# Designing a minibinder against a BrnT family toxin

A tryptophan sits on a beta strand of our target, a bacterial BrnT family toxin, with hydrophobic and acidic side chains for neighbors. A 70-residue helical minibinder is modelled against this surface.

Target sequence: MEYKWDETKNEANIRKHKIDFSDVPAVFKGAMLIDYADRFDYGEDRWIGMGLLYGIVVVVVFTEPGEDTLRIISARKGVATEAESFGYG

Starting binder: SIREEFVKIQRRALREGRKTGKDSPLNVFLEVVKQMKEVIAKQPPALKKEGLEYLSDYKNHFAAWAAAHQ

Backbone model:
């Protein structure tokens, strides 16, 4: 599995959410809950997933441009209700 | 890894559910569990253990989600 991202978007994500996309691949190596994201771009499915980053519930938006490639769009800490929905209070 | 493959299974099950109209959260969950069990059954013993641990975690996370959304 290869993980890709736009470095400008990563820099913005670090400033806004304090999460570096380079840490996000670890989330995909644990159990996740995946769904379609609310916004659908033409020609490419957009996914949203909840998982754990070093024991903290995070929400990741990503696409799958190729079979073994994921593109990370955003990553943020889950809010209290989202953490509760994942079984982490 | 088997864990990354199980994330692929979830996306596949979601696509299948949308295509067939069987895309309720419970229907997708049951399809995901079925496909994970099929993959686990084909693995050597060490990977079966890892896959079963993931499956247990996935079931627990879905149960927590379902309880929160009743």
């Amino acid at each position: 599995m290869e993980y890709k991202w736009d470095e400008t978007k990563n820099e913005a994500n670090i400033r806004k959410h304090k999460i570096d996309f380079s840490d996000v691949p670890a989330v995909f190596k644990g159990a996740m809950l995946i769904d379609y994201a609310d916004r659908f771009d033409y020609g490419e499915d957009r996914w949203i997933g909840m998982g754990l980053l070093y024991g903290i519930v995070v929400v990741v938006v990503f696409t799958e441009p190729g079979e073994d490639t994921l593109r990370i769009i955003s990553a943020r800490k889950g809010v209290a209700t989202e953490a509760e929905s994942f079984g982490y209070g | 890894s088997i864990r990354e493959e199980f994330v692929k299974i979830q996306r596949r099950a979601l696509r299948e559910g949308r295509k067939t109209g069987k895309d309720s959260p419970l229907n997708v969950f049951l399809e995901v569990v079925k496909q994970m069990k099929e993959v686990i059954a084909k693995q050597p013993p060490a990977l079966k253990k890892e896959g079963l641990e993931y499956l247990s975690d996935y079931k627990n996370h879905f149960a927590a989600w379902a309880a929160a959304h009743q």

The binder's first helix runs past the target's Trp47 and Ile34, while its third covers Leu33 and reaches Ser85. All structures and outcomes here are computed, not measured. Each design modifies the incumbent, the best binder so far, and its substitutions carry forward only if predicted binding improves.

## 1. Glu4 to His, Tyr54 to Glu

With Glu4 to His and Tyr54 to Glu, predicted affinity comes out far behind the starting binder's. Originally, Glu4 hydrogen-bonds to the target's Tyr3 and touches Met1 and Lys29, while binder Tyr54 rests on target Gly30 and Ala31. The variant cannot be placed reliably, and neither substitution can be blamed alone.

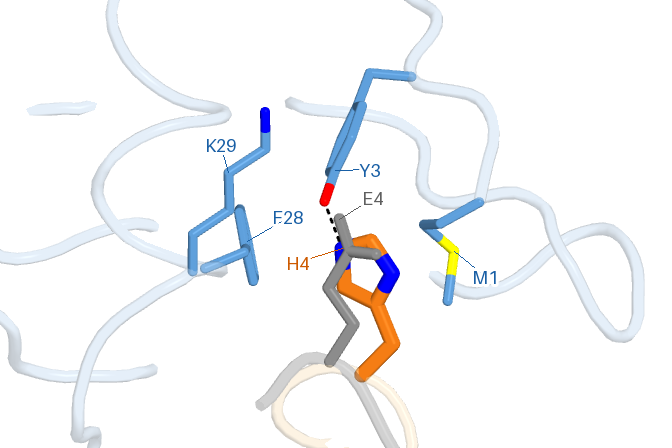
Glu4 to His, with the old side chain gray, the new one orange, and target Met1, Tyr3, Phe28 and Lys29 blue. Throughout, dashed lines are the polar contacts of just the one model drawn; the text goes by what most predictions agree on, which may be fewer bonds.

## 2. Gln10 to Ile, Leu14 to Gln

Gln10 to Ile with Leu14 to Gln produces much weaker predicted binding. In the incumbent, Gln10 hydrogen-bonds to the target backbone at Met32 and Ile34, and Leu14 nestles against target Ile34, Asp35, Tyr36 and Trp47. No trustworthy complex emerges, possibly because polar glutamine suits that largely hydrophobic patch poorly.

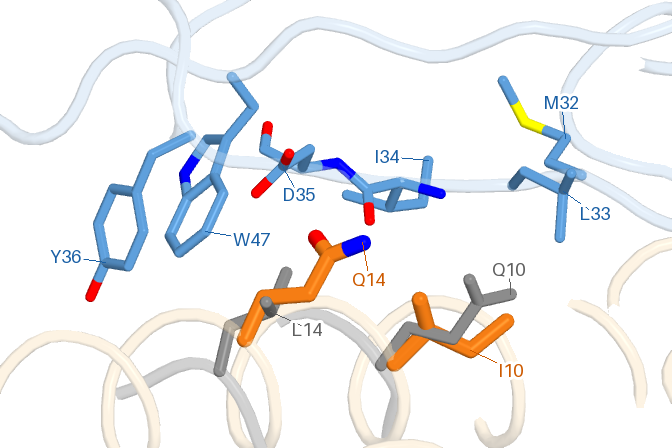
Gln10 to Ile and Leu14 to Gln, overlaid on the earlier pose beside target Met32, Ile34, Tyr36 and Trp47.

## 3. Tyr54 to Leu

Here the substitution is Tyr54 to Leu, and predicted binding worsens. Leucine still meets the target's Gly30 and Ala31 from helix 3. Elsewhere, binder Phe6 picks up target Ala31, and binder Arg11 shifts its packing from target Phe62 to Glu64. Simply touching the same residues is apparently not enough to replace tyrosine.

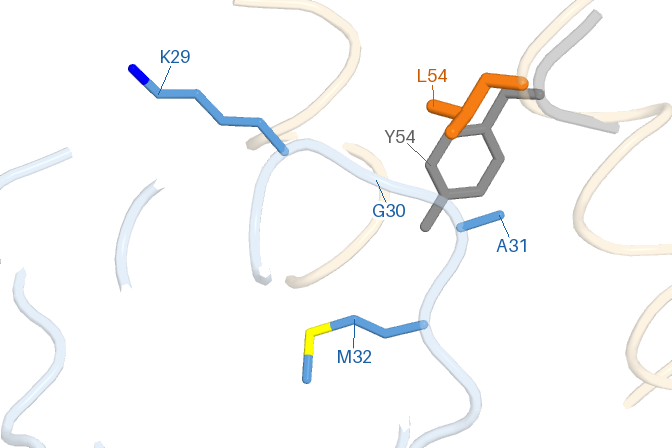
Tyr54 to Leu beside target Lys29, Gly30, Ala31 and Met32.

## 4. Leu14 to Ile, Arg18 to Leu

Compared with the incumbent, Leu14 to Ile plus Arg18 to Leu is predicted to bind worse. Both sit on helix 1. Leu18 still touches the target's Tyr36, but Ile14 loses that ring while keeping its other partners. Isoleucine's branching near the backbone may fit less well, though either substitution could be responsible.

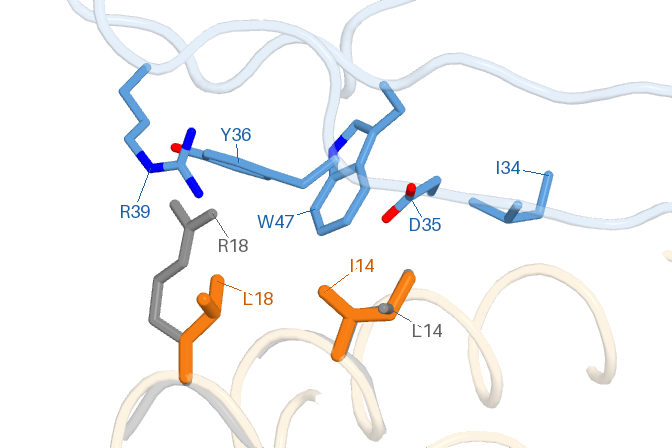
Leu14 to Ile and Arg18 to Leu near target Ile34, Asp35, Tyr36 and Trp47.

## 5. Arg11 to Tyr, Arg18 to Phe

Pairing Arg11 to Tyr with Arg18 to Phe is computed to be strongly unfavorable. Arg11 normally lies against the target's Trp47 and Phe62 and forms a salt bridge with Glu64, while Arg18 leans on target Tyr36. The variant finds no convincing placement. Removing two positive charges near an acidic surface may contribute, as may the bulk of the rings.

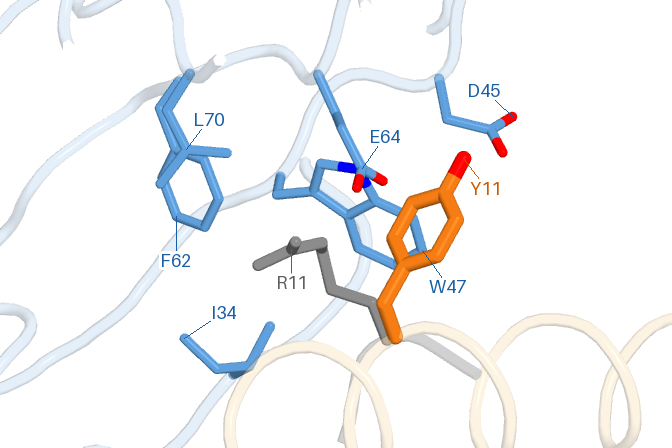
Arg11 to Tyr, overlaid on the earlier pose near target Trp47, Phe62 and Glu64.

## 6. Tyr54 to Phe

The Tyr54 to Phe variant trails the incumbent in predicted affinity. Its ring still lies on the target's Gly30 and Ala31. Only the hydroxyl is gone, which suggests that group matters, although the contacts do not show why.

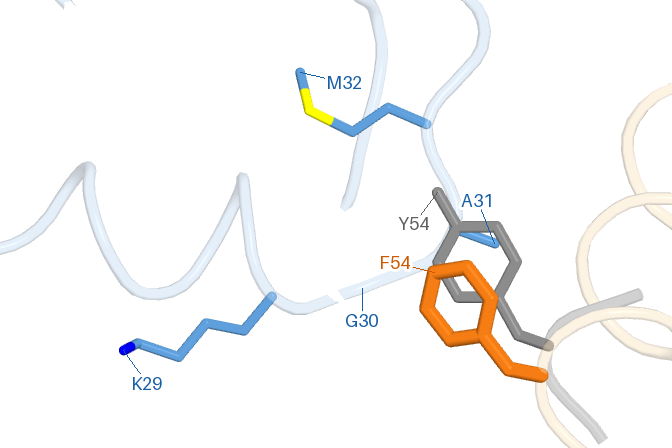
Tyr54 to Phe next to target Gly30 and Ala31.

## 7. Leu26 to Glu

Leu26 to Glu leaves predicted binding about the same. Neither side chain makes lasting contact with the target from this spot on helix 2, which probably explains why a new charge is tolerated. The starting binder remains the incumbent.

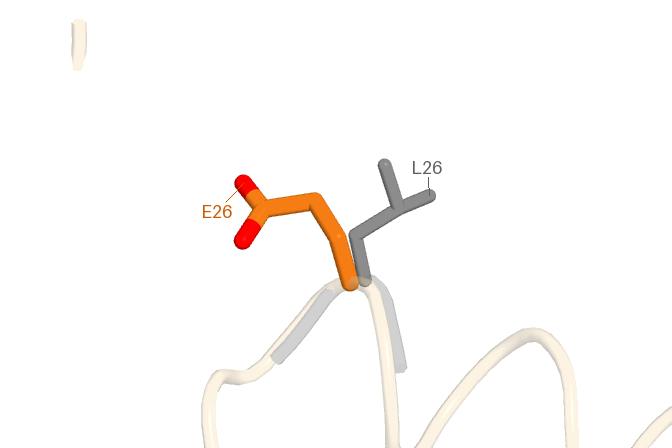
Leu26 to Glu, with no target residue near enough to draw.

## 8. Lys8 to His, Ala64 to Asn

Next come Lys8 to His and Ala64 to Asn, and modelled binding worsens. Lys8 forms a salt bridge with the target's Asp68 and a hydrogen bond to the Glu67 backbone; histidine instead touches target Met1 and hydrogen-bonds to Glu64. Binder Asn64 settles against target Gly87, which alanine only grazed.

Binder Glu4, Arg11 and Trp65 also lose packing on target Lys29, Phe62 and Leu33, respectively. The new contacts seemingly fail to repay these losses.

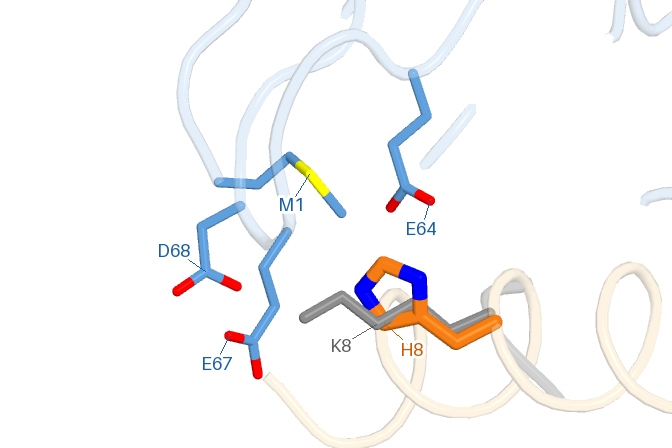
Lys8 to His among target Met1, Glu64, Glu67 and Asp68.

## 9. Arg11 to Ile, His61 to Pro

Against the incumbent, Arg11 to Ile with His61 to Pro is predicted to be roughly equivalent, so neither is kept. Ile11 gives up the salt bridge but lies against target Trp47, Phe62 and Glu64. His61 contacts target Ala31, Leu33, Phe86 and Tyr88 and hydrogen-bonds to the Phe86 backbone, whereas proline merely brushes Leu33. Binder Trp65 and Ala68 also let go of target Ser85. A gain at position 11 could be masking a loss on helix 3.

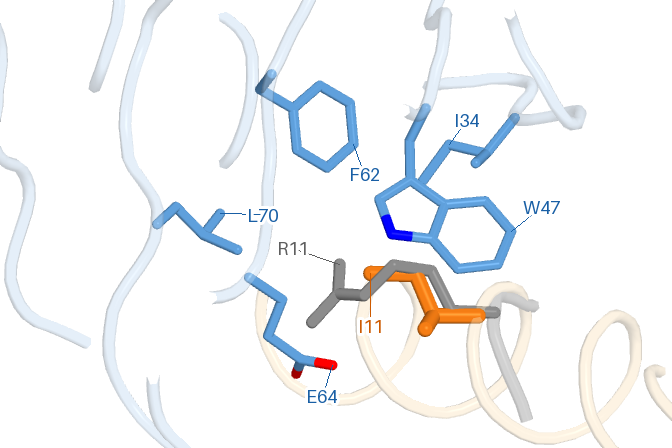
Arg11 to Ile facing target Ile34, Trp47, Phe62 and Glu64.

## 10. Arg15 to Val

Arg15 to Val is unfavorable for predicted binding. Valine preserves contact with the target's Trp47 but cannot reproduce arginine's salt bridges to Asp45 and Glu64. Positive charge appears to be valuable at this point on helix 1.

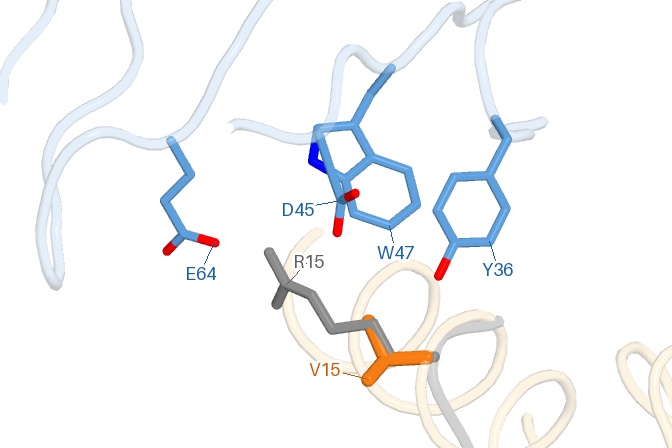
Arg15 to Val beside target Asp45, Trp47 and Glu64.

## 11. Leu14 to Met, Arg15 to Trp

With Leu14 to Met and Arg15 to Trp, expected affinity falls far behind the incumbent's. Both original residues touch the target's Trp47, and the variant has no dependable binding geometry. Losing the arginine's salt bridges is again a plausible cost, perhaps compounded by crowding.

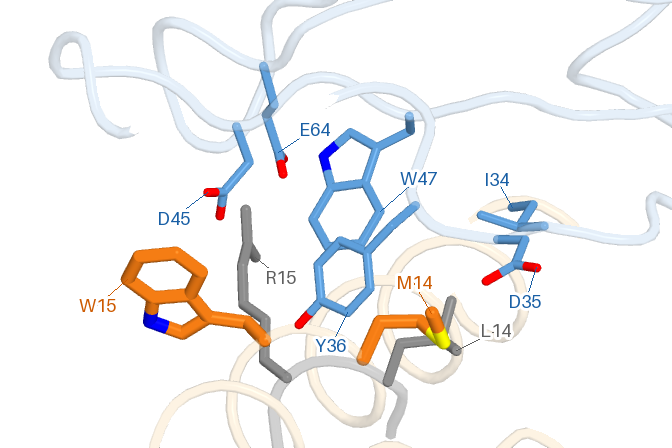
Leu14 to Met and Arg15 to Trp near target Tyr36, Asp45, Trp47 and Glu64.

## 12. Arg18 to Leu, Trp65 to Thr

Arg18 to Leu with Trp65 to Thr yields much weaker predicted binding. In the incumbent, Arg18 meets target Tyr36, while Trp65 covers target Leu33 and shares a backbone-to-backbone hydrogen bond with Ser85. Little threonine may leave Leu33 uncovered, but the model is too uncertain to show this, and both substitutions could contribute.

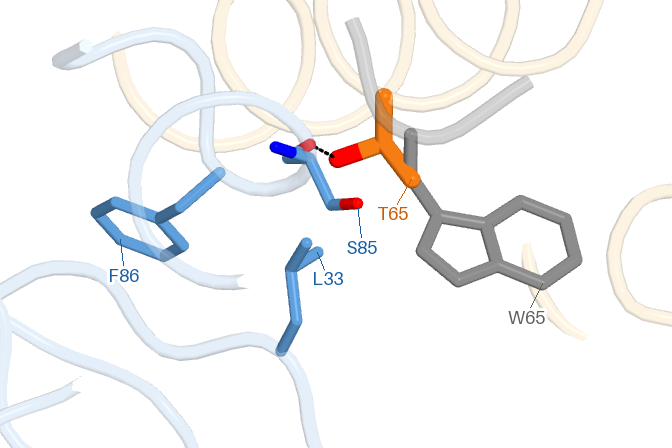
Trp65 to Thr near target Leu33, Ser85 and Phe86.

## 13. Trp65 to Leu

This time Trp65 to Leu stands alone, and predicted binding worsens sharply, with no reliable docking. Leucine is hydrophobic and has the backbone groups needed to bond with target Ser85, so the likely loss is tryptophan's broad ring, which may brace helix 3 over target Leu33.

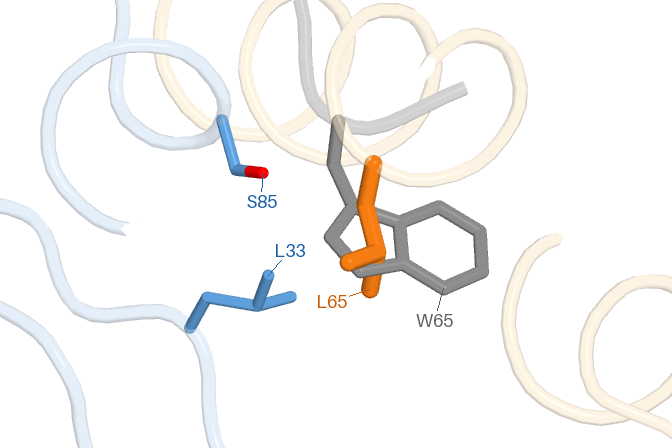
Trp65 to Leu beside target Leu33 and Ser85.

## 14. Gln10 to Ile, Ala66 to Val

Relative to the incumbent, Gln10 to Ile plus Ala66 to Val is predicted to bind better, and both carry forward. Ile10 surrenders glutamine's hydrogen bonds to the target backbone but stays against Ile34. Val66, on helix 3, has no persistent target contact, just like the alanine before it. Binder Val7, Leu14 and Tyr58 lose touch with target Ile34, Tyr36 and Leu33, respectively.

These contacts do not explain the gain. A hydrophobic partner may suit target Ile34, though neither substitution is tested alone. In hindsight, Leu14 to Gln looks the likelier culprit in design 2.

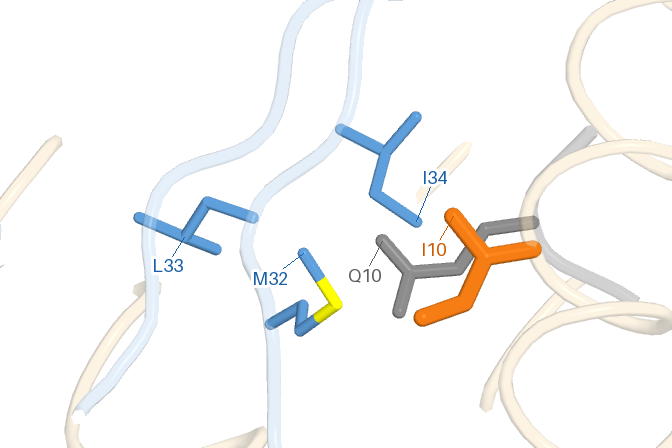
Gln10 to Ile alongside target Met32, Leu33 and Ile34.

## 15. Arg11 to Phe

Arg11 to Phe is favorable for predicted binding and joins the incumbent. The salt bridge disappears, but the ring contacts target Trp47, Phe62 and Glu64 and extends to Ile34 and Leu70. Binder Arg12 now pairs with target Glu64, while binder Arg3 loses its hydrogen bond to the target's Lys29 backbone.

This pocket seems to prefer a nonpolar occupant. Design 5 may therefore suffer from tyrosine's hydroxyl, its companion substitution or its different background.

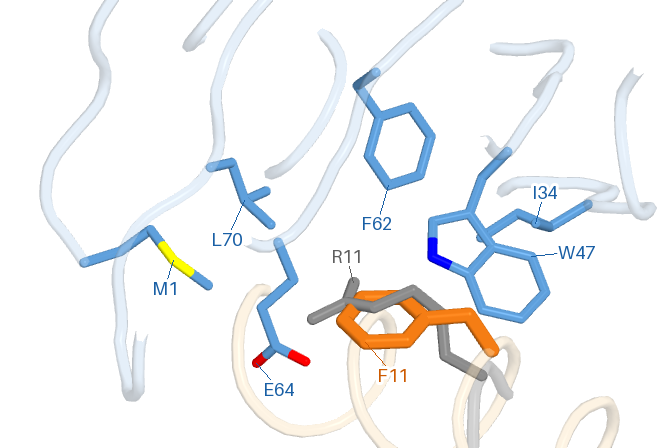
Arg11 to Phe among target Ile34, Trp47, Phe62, Glu64 and Leu70.

## 16. Phe11 to Leu, Leu30 to Ala

With Phe11 to Leu and Leu30 to Ala, predicted affinity comes out ahead of the incumbent's, and both are kept. Leu11 retains the ring's target partners except Leu70. Position 30, on helix 2, has no stable target contact before or after.

Binder Tyr58 gains packing on target Met32 and Leu33, while the Arg12 salt bridge goes, as does a hydrogen bond from binder Tyr54 to the target's Gly30 backbone. Smaller side chains may let the helices settle differently, but the credit cannot be divided.

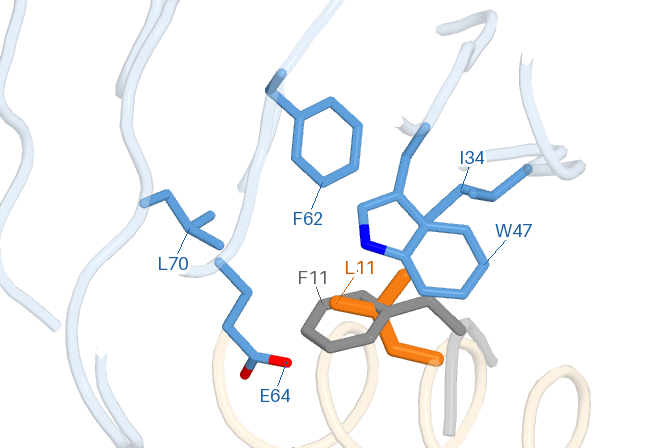
Phe11 to Leu facing target Ile34, Trp47, Phe62 and Glu64.

## What this target wants

Design 16 is the overall best, with far better predicted binding than the start. It carries Gln10 to Ile, Arg11 to Leu, Leu30 to Ala and Ala66 to Val.

Final binder: SIREEFVKIILRALREGRKTGKDSPLNVFAEVVKQMKEVIAKQPPALKKEGLEYLSDYKNHFAAWVAAHQ

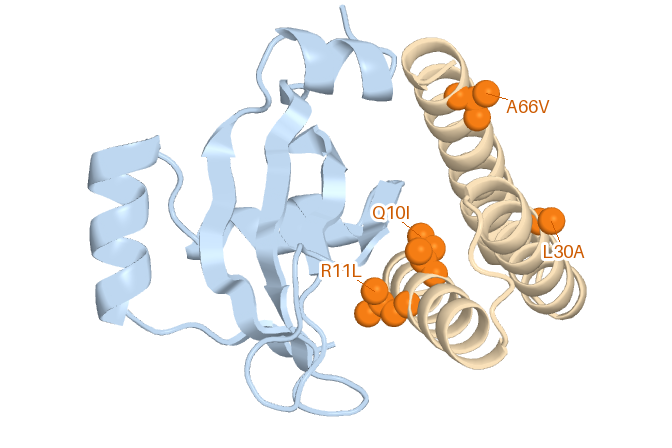
The final complex, with the target pale blue, the binder pale orange and side chains that differ from the start as orange spheres.

On binder helix 1, the predictions favor a hydrophobic core to the interface: leucine or phenylalanine at 11 and leucine at 14 against the target's Ile34 and Trp47, with isoleucine accommodated at 10. Around it, they favor Arg15 for target Asp45 and Glu64 and, less certainly, Lys8 for target Asp68.

On helix 3, they favor Trp65 over target Leu33 and Tyr54 against target Gly30 and Ala31. The best design also retains His61 against target Phe86.

The predictions argue against shrinking binder Trp65, removing Arg15's charge or replacing Tyr54, even with phenylalanine. Substitutions at binder Glu4, Leu14 and Arg18 also deserve caution, although that evidence comes entirely from paired changes.